# A minibinder against a two-part surface

This site posed the problem of covering greasy side chains while also satisfying an exposed, polar backbone. It belonged to an N,N-dimethylformamidase beta subunit-like C-terminal domain-containing protein from Streptomyces, and it combined a largely nonpolar helical surface with the edge of a β-strand. All structures and effects reported here were computed, not measured.

Target sequence: MIYAGYPVDAPDVVTHPDHWLLEGTGARAGDTFPHLVGVEFDRVNLRHPTPRPLEILSRSPVVCKGRPSYADTAYATLPGGAAVFATGTMRWVEALDADKHAAHQLDARAAHFTRTVTANVLRAFAQGPAGLTRPAEDNVADPLTDPPRLPV

Starting binder: DEIEESVEIFIDFIEEVAEELPEEVKERAKNAIKYLKSHPGSRTPLWIEENKGNLVGFKILKYDI

The two are predicted to dock like this:
């Protein structure tokens, strides 16, 4: 994934709620978490070297400086068993504490979602190597995860 | 400021999760906390990376917009 810009403020949009990383969240496909994407965001951009296999778990439309784009939450595994979980948003960590210290209109739903996903990641990565036990299944060509065409 | 506060929130969360884990796993969590304190990563969305049991935390990405 690459840094895609700032400023944005957008809902996180879940695309693959049945993934093991989302176990316990109760999320459904198309569920949104307002304000979770911002101020800075990352996305998958296949014009750049991109580790594969890669799974997109959320793809969130944004508008950045008047241009449409998207943020991606993704999981990738590498040969040799390494793994990366990338949130695609700077607000993910802030959301972990949103039920106690709300900021940027993040709420308890966002706190529950982000805490559950992050705990799943930490447990799996602590048991590592996650790339062997939880290999990613490439989904970047999935129509639900295809990026909008962006001007260059 | 906002980024520094986020690092502190993440460290607190790692410590909370580590209390639930086996002792050998707790040591890897402590190492991740040390890494985050010395490499704040400051202006990137959160990445969590694992390589041979090492949790590294933040990555700096190339700017492309």
């Amino acid at each position: 994934m690459i840094y895609a810009g700032y400023p944005v403020d957008a809902p996180d949009v879940v695309t693959h709620p049945d993934h093991w990383l989302l176990e316990g969240t109760g999320a459904r496909a198309g569920d949104t978490f307002p304000h979770l994407v911002g101020v800075e965001f990352d996305r998958v951009n296949l014009r750049h070297p991109t580790p594969r296999p890669l799974e997109i778990l959320s793809r969130s439309p944004v508008v950045c400086k008047g241009r449409p784009s998207y943020a991606d939450t993704a999981y990738a595994t590498l040969p040799g068993g390494a793994a990366v979980f990338a949130t695609g948003t700077m607000r993910w960590v802030e959301a972990l504490d949103a039920d106690k210290h709300a900021a940027h209109q993040l709420d308890a739903r966002a706190a529950h979602f982000t805490r559950t996903v992050t705990a799943n990641v930490l447990r799996a990565f602590a048991q590592g190597p996650a790339g062997l036990t939880r290999p990613a299944e490439d989904n970047v060509a999935d129509p639900l995860t295809d990026p909008p065409r962006l001007p260059v | 400021d906002e980024i520094e506060e986020s690092v502190e929130i993440f460290i607190d969360f790692i410590e909370e999760v580590a209390e639930e884990l086996p002792e050998e796993v707790k040591e890897r969590a402590k190492n991740a906390i040390k890494y985050l304190k010395s490499h704040p990563g400051s202006r990137t969305p959160l990445w969590i990376e694992e390589n041979k049991g090492n949790l590294v935390g933040f990555k700096i990405l190339k700017y492309d917009i």

The 65-residue binder laid its first helix against the target's helices and paired a strand with target Ala83 to Thr87. Each variant was compared with the parent sequence, meaning the best design up to that point.

## The strand edge and adjoining loop

The binder was modified with valine in place of Leu46, lysine in place of Ile48 and asparagine in place of Glu49, and its predicted affinity fell. In the parent, Leu46 and Ile48 made backbone hydrogen bonds to target Thr87 and Phe85 and covered nonpolar side chains, while Glu49 lay against target Val84. The variant could not be placed reliably. A charge facing target Val121 and Phe125 was one plausible cause.

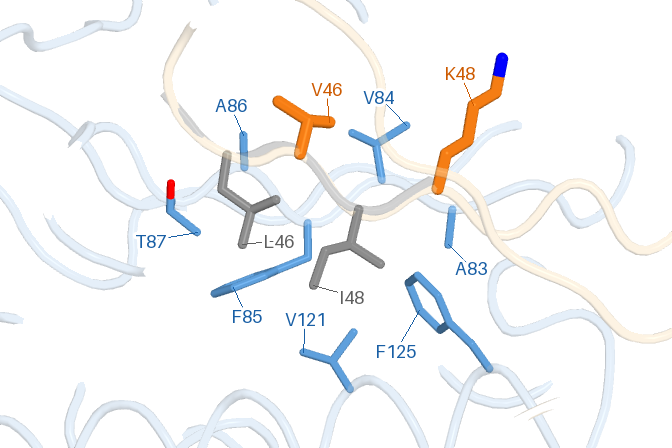
Valine at 46 and lysine at 48 near target Phe85, Thr87, Val121 and Phe125, with old side chains gray, new ones orange and target residues blue. Only one of the repeated predictions is pictured each time, with dashes for its possible hydrogen bonds; the text goes by what most predictions agree on, which may be fewer bonds.

With aspartate in place of Glu50, the design was expected to come out behind the parent sequence. Glu50 had paired its backbone with target Ala83, rested on Phe125 and Pro129, and hydrogen-bonded to the backbone of Ala130. No dependable arrangement emerged for aspartate, which keeps the charge but may have lacked the reach.

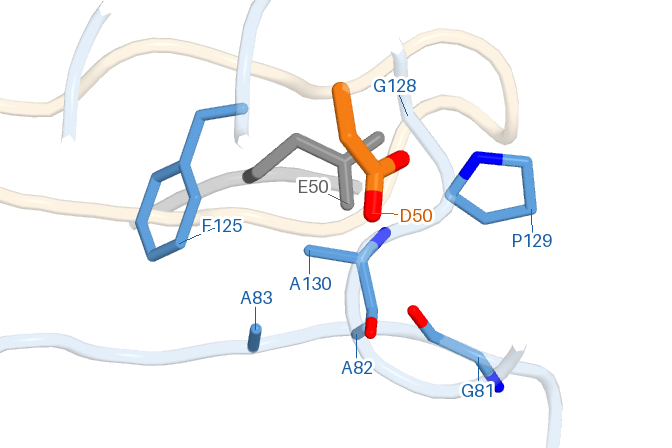
Aspartate at 50, overlaid on the parent's pose, near target Ala83, Phe125, Pro129 and Ala130.

Carrying phenylalanine in place of Ser6, tyrosine in place of Arg43 and lysine in place of Leu46, the binder formed a weaker modelled interaction. Ser6 and Leu46 had both touched target Val93, whereas Arg43 only grazed target Glu40 and Met90. The variant's position was uncertain. Lysine seemed a poor match for the nonpolar surroundings of Leu46, but it was not tested alone.

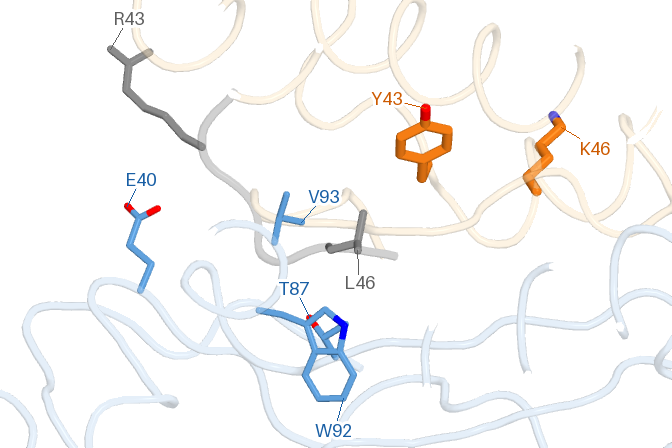
Lysine at 46 and tyrosine at 43, overlaid on the parent's pose, near target Glu40, Thr87, Trp92 and Val93.

## The helical face and its rim

With methionine in place of Phe13, valine in place of Arg28 and tryptophan in place of Arg43, predicted binding suffered. Phe13, on the first helix, had filled a pocket lined by target Leu96, Arg115, Thr118, Ala119 and Leu122. Arg28, on the second, had hydrogen-bonded to the backbone of target Ala126, which a valine side chain cannot do. Either loss might have mattered, but no trustworthy complex was obtained.

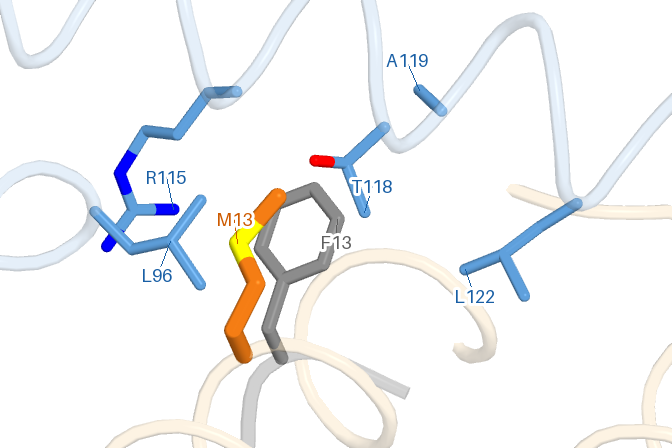
Methionine at 13 among target Leu96, Arg115, Thr118, Ala119 and Leu122.

Given aspartate in place of Phe13, glutamate in place of Arg28 and isoleucine in place of Glu50, binding was predicted to be poorer. The placement was again unreliable. These mutations aimed a carboxylate at a mostly nonpolar pocket and removed the side chains that bonded to the target backbone at Ala126 and Ala130, so several explanations were possible.

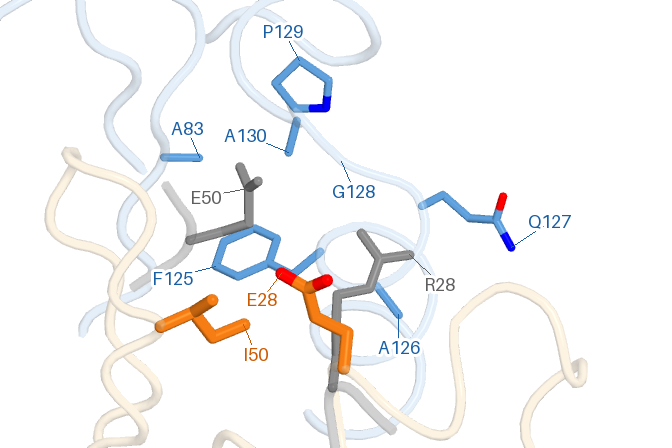
Isoleucine at 50 and glutamate at 28, overlaid on the parent's pose, near target Phe125, Ala126 and Ala130.

Leucine in place of Glu2, leucine in place of Ile3 and phenylalanine in place of Val17 together weakened computed affinity. Along the first helix, Glu2 had no lasting contact, Ile3 touched target Met90, and Val17 sat against target Ala119 and Leu122. A ring at 17 may have crowded the facing helix, though there was no reliable structure to check.

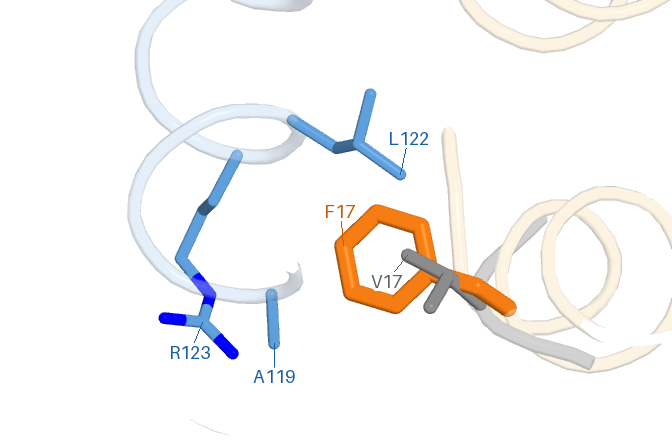
Phenylalanine at 17 beside target Ala119, Leu122 and Arg123.

## The loop, second helix and strand end

The binder was modified with valine in place of Leu46 alone, and its predicted affinity fell. Leucine had extended from the loop to target Thr87, Trp92 and Val93, and the variant found no well-defined placement. Valine is shorter and branches next to the backbone, so nonpolar character alone was apparently insufficient.

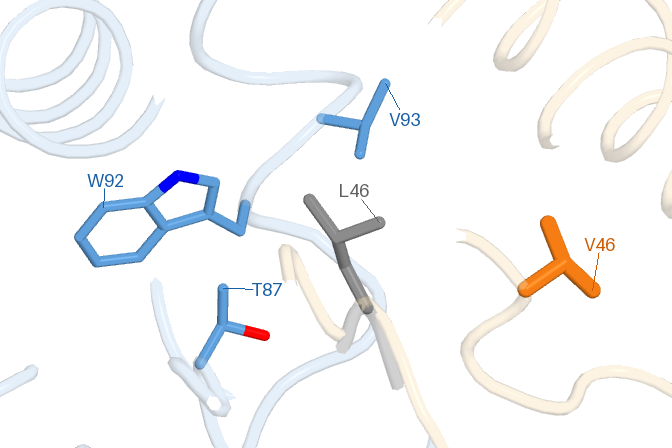
Valine at 46, overlaid on the parent's pose, near target Thr87, Trp92 and Val93.

With tyrosine in place of Val25, the design was expected to come out ahead of the parent sequence. From the second helix, valine had reached only target Ala126, whereas tyrosine covered Gln127 as well. Binder Arg28 stopped resting on Ala126 but kept its hydrogen bond. A broad ring with a polar tip probably suited this partly exposed rim, and the variant became the new parent.

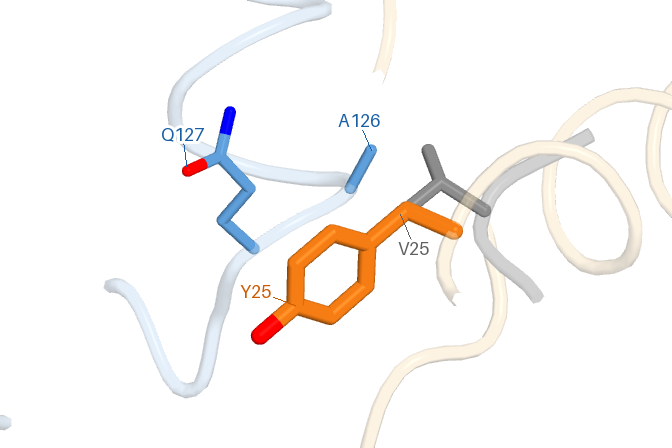
Tyrosine at 25 beside target Ala126 and Gln127.

Carrying arginine in place of Glu50, the binder formed a much weaker modelled interaction. Arginine held none of glutamate's contacts with target Ala83, Phe125 and Ala130. The binder shifted, its Gly57 pairing with Ala83 instead, and its Pro45 left target Phe41, Asp42 and Gly88. Length alone did not suffice, perhaps because arginine cannot accept a backbone hydrogen bond as glutamate can.

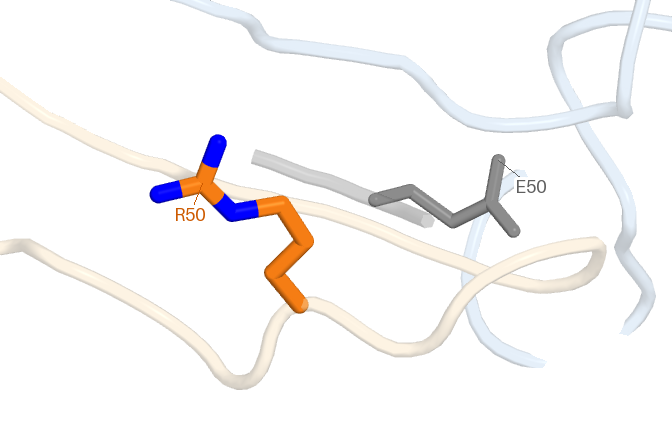
Arginine at 50, with the parent overlaid on the new pose and no target residue near enough to draw.

## The first helix and neighbouring contacts

With tryptophan in place of Phe10, phenylalanine in place of Tyr25 and glutamine in place of Arg28, predicted binding suffered. Trp10 pressed on target Val93 and Thr118, which Phe10 had only brushed. However, Phe25 traded target Gln127 for Leu122, and Gln28 lost the hydrogen bond to target Ala126. The losses at the rim may have outweighed the added packing.

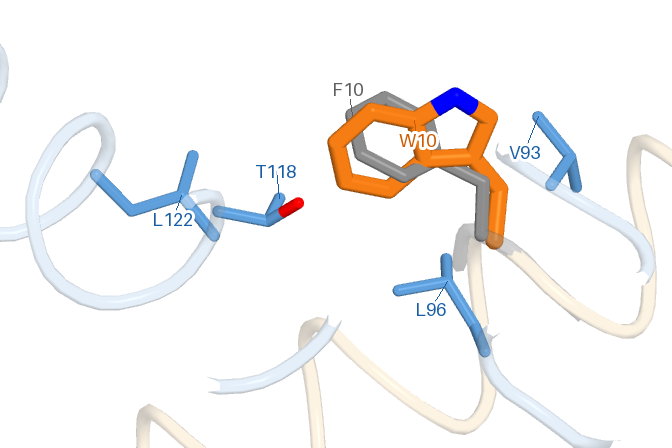
Tryptophan at 10 near target Val93, Leu96, Thr118 and Leu122.

Given alanine in place of Phe13, binding was predicted to be far poorer. No credible complex was found. A methyl group could hardly fill the space between target Leu96 and Leu122, which suggested that the ring was a principal anchor.

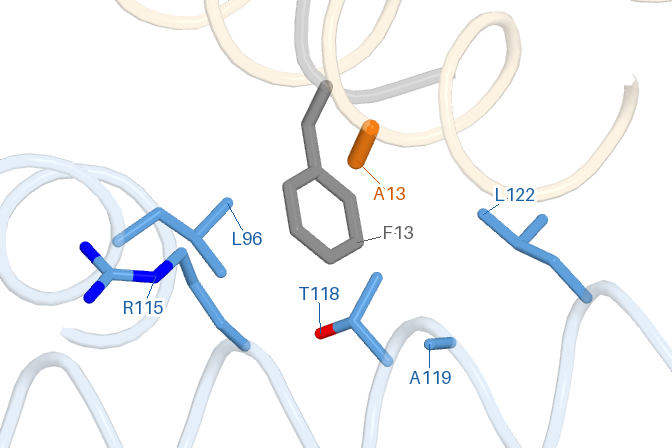
Alanine at 13 among target Leu96, Arg115, Thr118, Ala119 and Leu122.

Arginine in place of Ser6, isoleucine in place of Trp47 and asparagine in place of Asp64 together greatly improved computed affinity. Ser6 had only skimmed target Val93, but Arg6 lay against it, formed a salt bridge with Glu94 and hydrogen-bonded to the backbone of Met90. On the strand, Ile47 kept target Ala86 while giving up tryptophan's contacts with Met1, Asp42 and Val84. Position 64 stayed clear of the target. Arg6 offered the most visible explanation, but its share was not isolated, and all three mutations passed into the new parent.

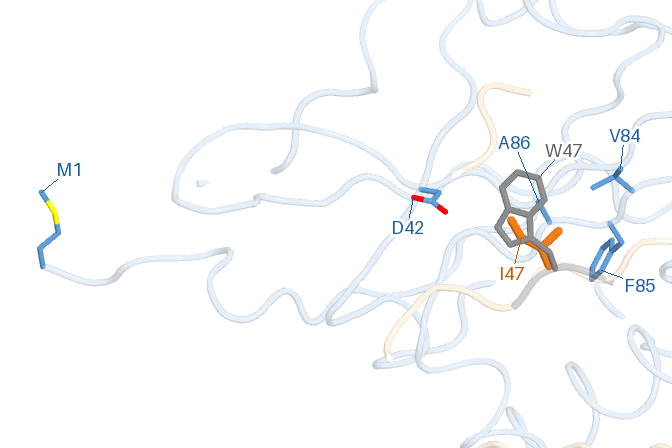
Isoleucine at 47 near target Met1, Asp42, Val84 and Ala86.

## The loop and the helical pocket

The binder was modified with leucine in place of Pro45, asparagine in place of Glu49 and leucine in place of Tyr63, and its predicted affinity fell steeply. Pro45 had nestled against target Glu40 to Asp42, Gly88 and Thr89. Now the strand slipped by one residue: Leu45 took over Leu46's bonds to target Thr87, and Asn49 took over Glu50's pairing with target Ala83. Leu63 hardly met the target, and Arg6 lost its salt bridge. Proline's rigidity may have helped set the register, although the combined mutations left this unproven.

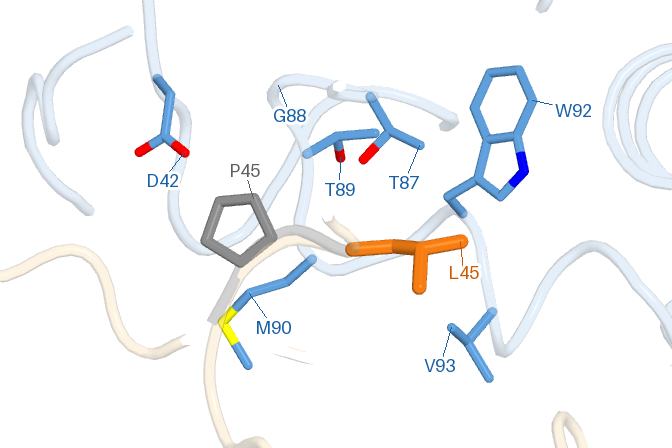
Leucine at 45 near target Asp42, Thr87, Trp92 and Val93.

With leucine in place of Phe13, the design was expected to come out far behind the parent sequence. Leucine kept target Thr118 and Leu122 but lost Leu96, Arg115 and Ala119. Binder Phe10, Ile14 and Val17 picked up contacts, apparently without making up for the underfilled pocket.

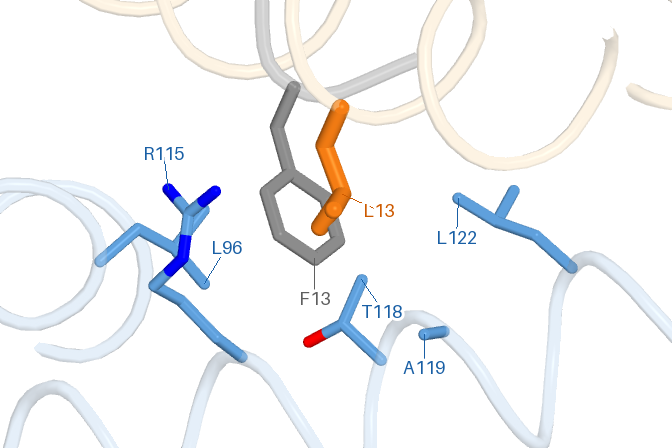
Leucine at 13 among target Leu96, Arg115, Thr118, Ala119 and Leu122.

Carrying tryptophan in place of Phe13, the binder formed a much weaker modelled interaction. Tryptophan touched the same target residues as phenylalanine, and binder Phe10 gained target Leu96, so the contacts did not explain the result. Alongside the smaller replacements, it suggested a pocket selective for shape as well as size.

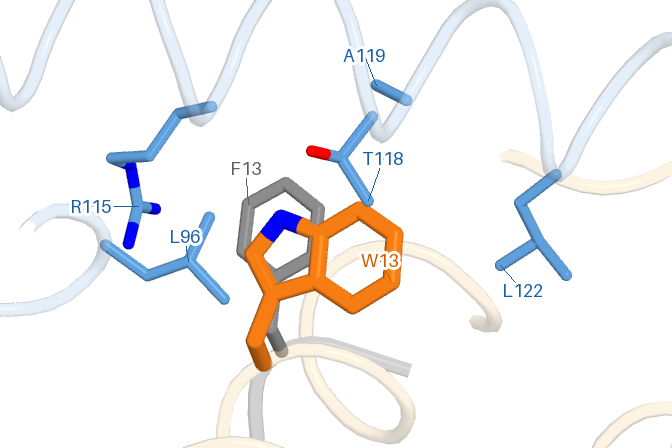
Tryptophan at 13 among target Leu96, Arg115, Thr118, Ala119 and Leu122.

With tyrosine in place of Leu46, predicted binding suffered. The binder moved, and tyrosine hydrogen-bonded to target Asp42 and lay on Ala86. Gone were leucine's backbone bonds to target Thr87 and Thr89 and its contact with Val93. The ring was probably too bulky for a spot where the shorter valine had also fared poorly.

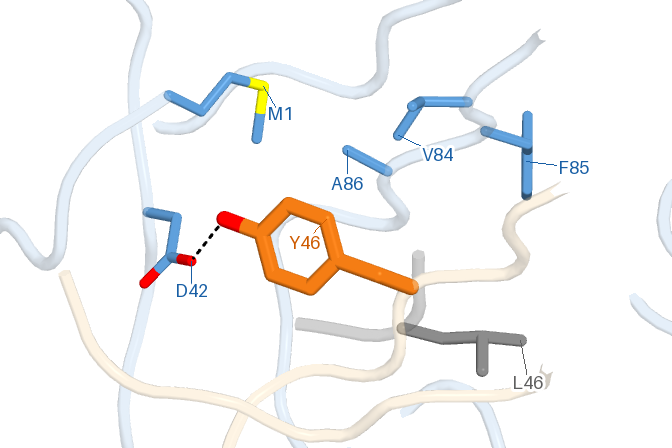
Tyrosine at 46, with the parent overlaid on the new pose, near target Asp42, Val84 and Ala86.

## The paired strand

Given aspartate in place of Glu50, now in the parent containing Arg6, Tyr25 and Ile47, binding was predicted to be far poorer. The binder shifted, and aspartate only brushed target Gly81, Ala82 and Pro129, losing the bonds to Ala83 and Ala130. Together with the arginine variant, this implied that both reach and chemistry mattered at 50.

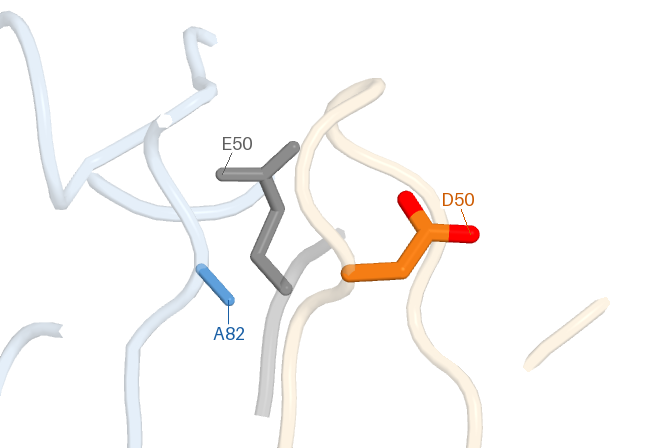
Aspartate at 50, with the parent overlaid on the new pose, near target Ala82.

Leucine in place of Ala29, lysine in place of Ile48 and asparagine in place of Glu49 together weakened computed affinity. In a displaced complex, Leu29 reached target Leu122 and Ala126, where alanine had made no stable contact. Lys48 abandoned isoleucine's pairing with target Phe85 and its seat on Val121, Leu122 and Phe125, while Asn49 left target Val84. The cost of burying a charge may have driven lysine away.

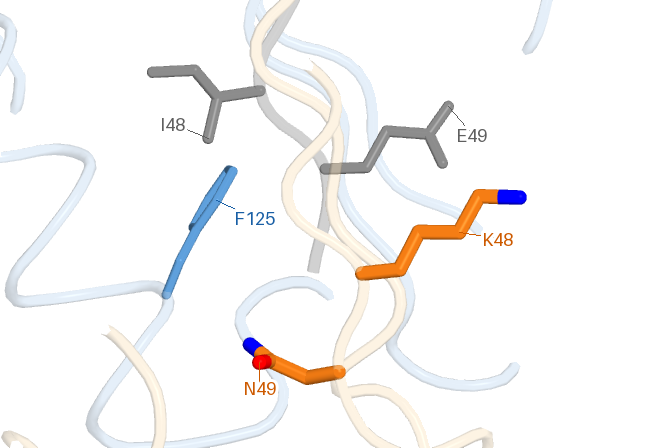
Lysine at 48 and asparagine at 49, with the parent overlaid on the new pose, near target Phe125.

The binder was modified with valine in place of Ile48, and its predicted affinity fell. Removing one carbon was enough to rearrange the complex. Valine lay on target Val84, having lost the Phe85 backbone bond and the nonpolar cluster around Phe125. Filling that cluster apparently helped hold the strand in place.

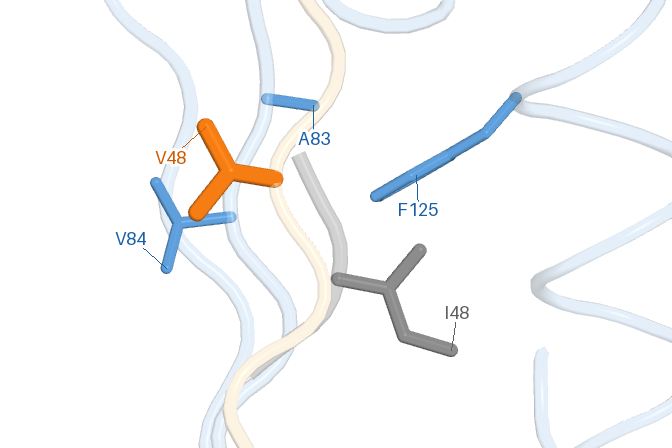
Valine at 48, with the parent overlaid on the new pose, near target Ala83, Val84 and Phe125.

## What the target wanted from a binder

The best design carried Arg6, Tyr25, Ile47 and Asn64. Its interface was modelled with confidence, and it was predicted to bind far better than the starting binder.

Final binder: DEIEERVEIFIDFIEEVAEELPEEYKERAKNAIKYLKSHPGSRTPLIIEENKGNLVGFKILKYNI

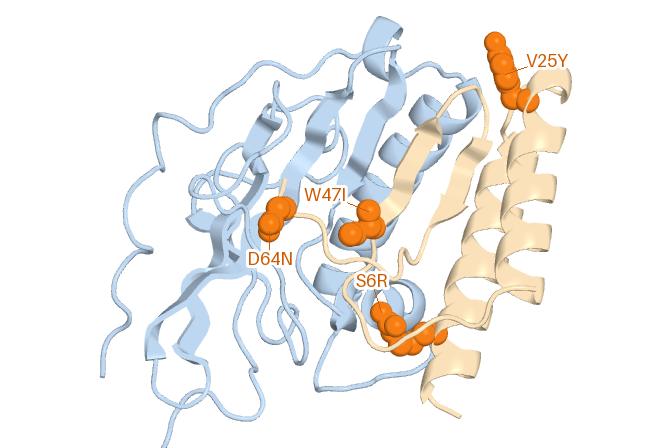
The whole final complex, with the target pale blue, the binder pale orange and side chains that differ from the start as orange spheres.

The predictions favored closely fitted nonpolar anchors: phenylalanine at binder position 13 between target Leu96 and Leu122, leucine at 46 against target Thr87 and Val93, and isoleucine at 48 against target Val121, Leu122 and Phe125. They also favored a strand paired with target Ala83, Phe85 and Thr87, with glutamate at 50 reaching the backbone of target Ala130.

At the rim, they favored tyrosine at 25 over target Ala126 and Gln127. Arginine at 6 beside target Glu94, isoleucine at 47, arginine at 28 and proline at 45 were supported only by variants with several mutations.

The changes to avoid, according to these predictions, were smaller or larger side chains at 13 and 46, a shorter one at 48, aspartate or arginine at 50, and probably any charge in the nonpolar pockets.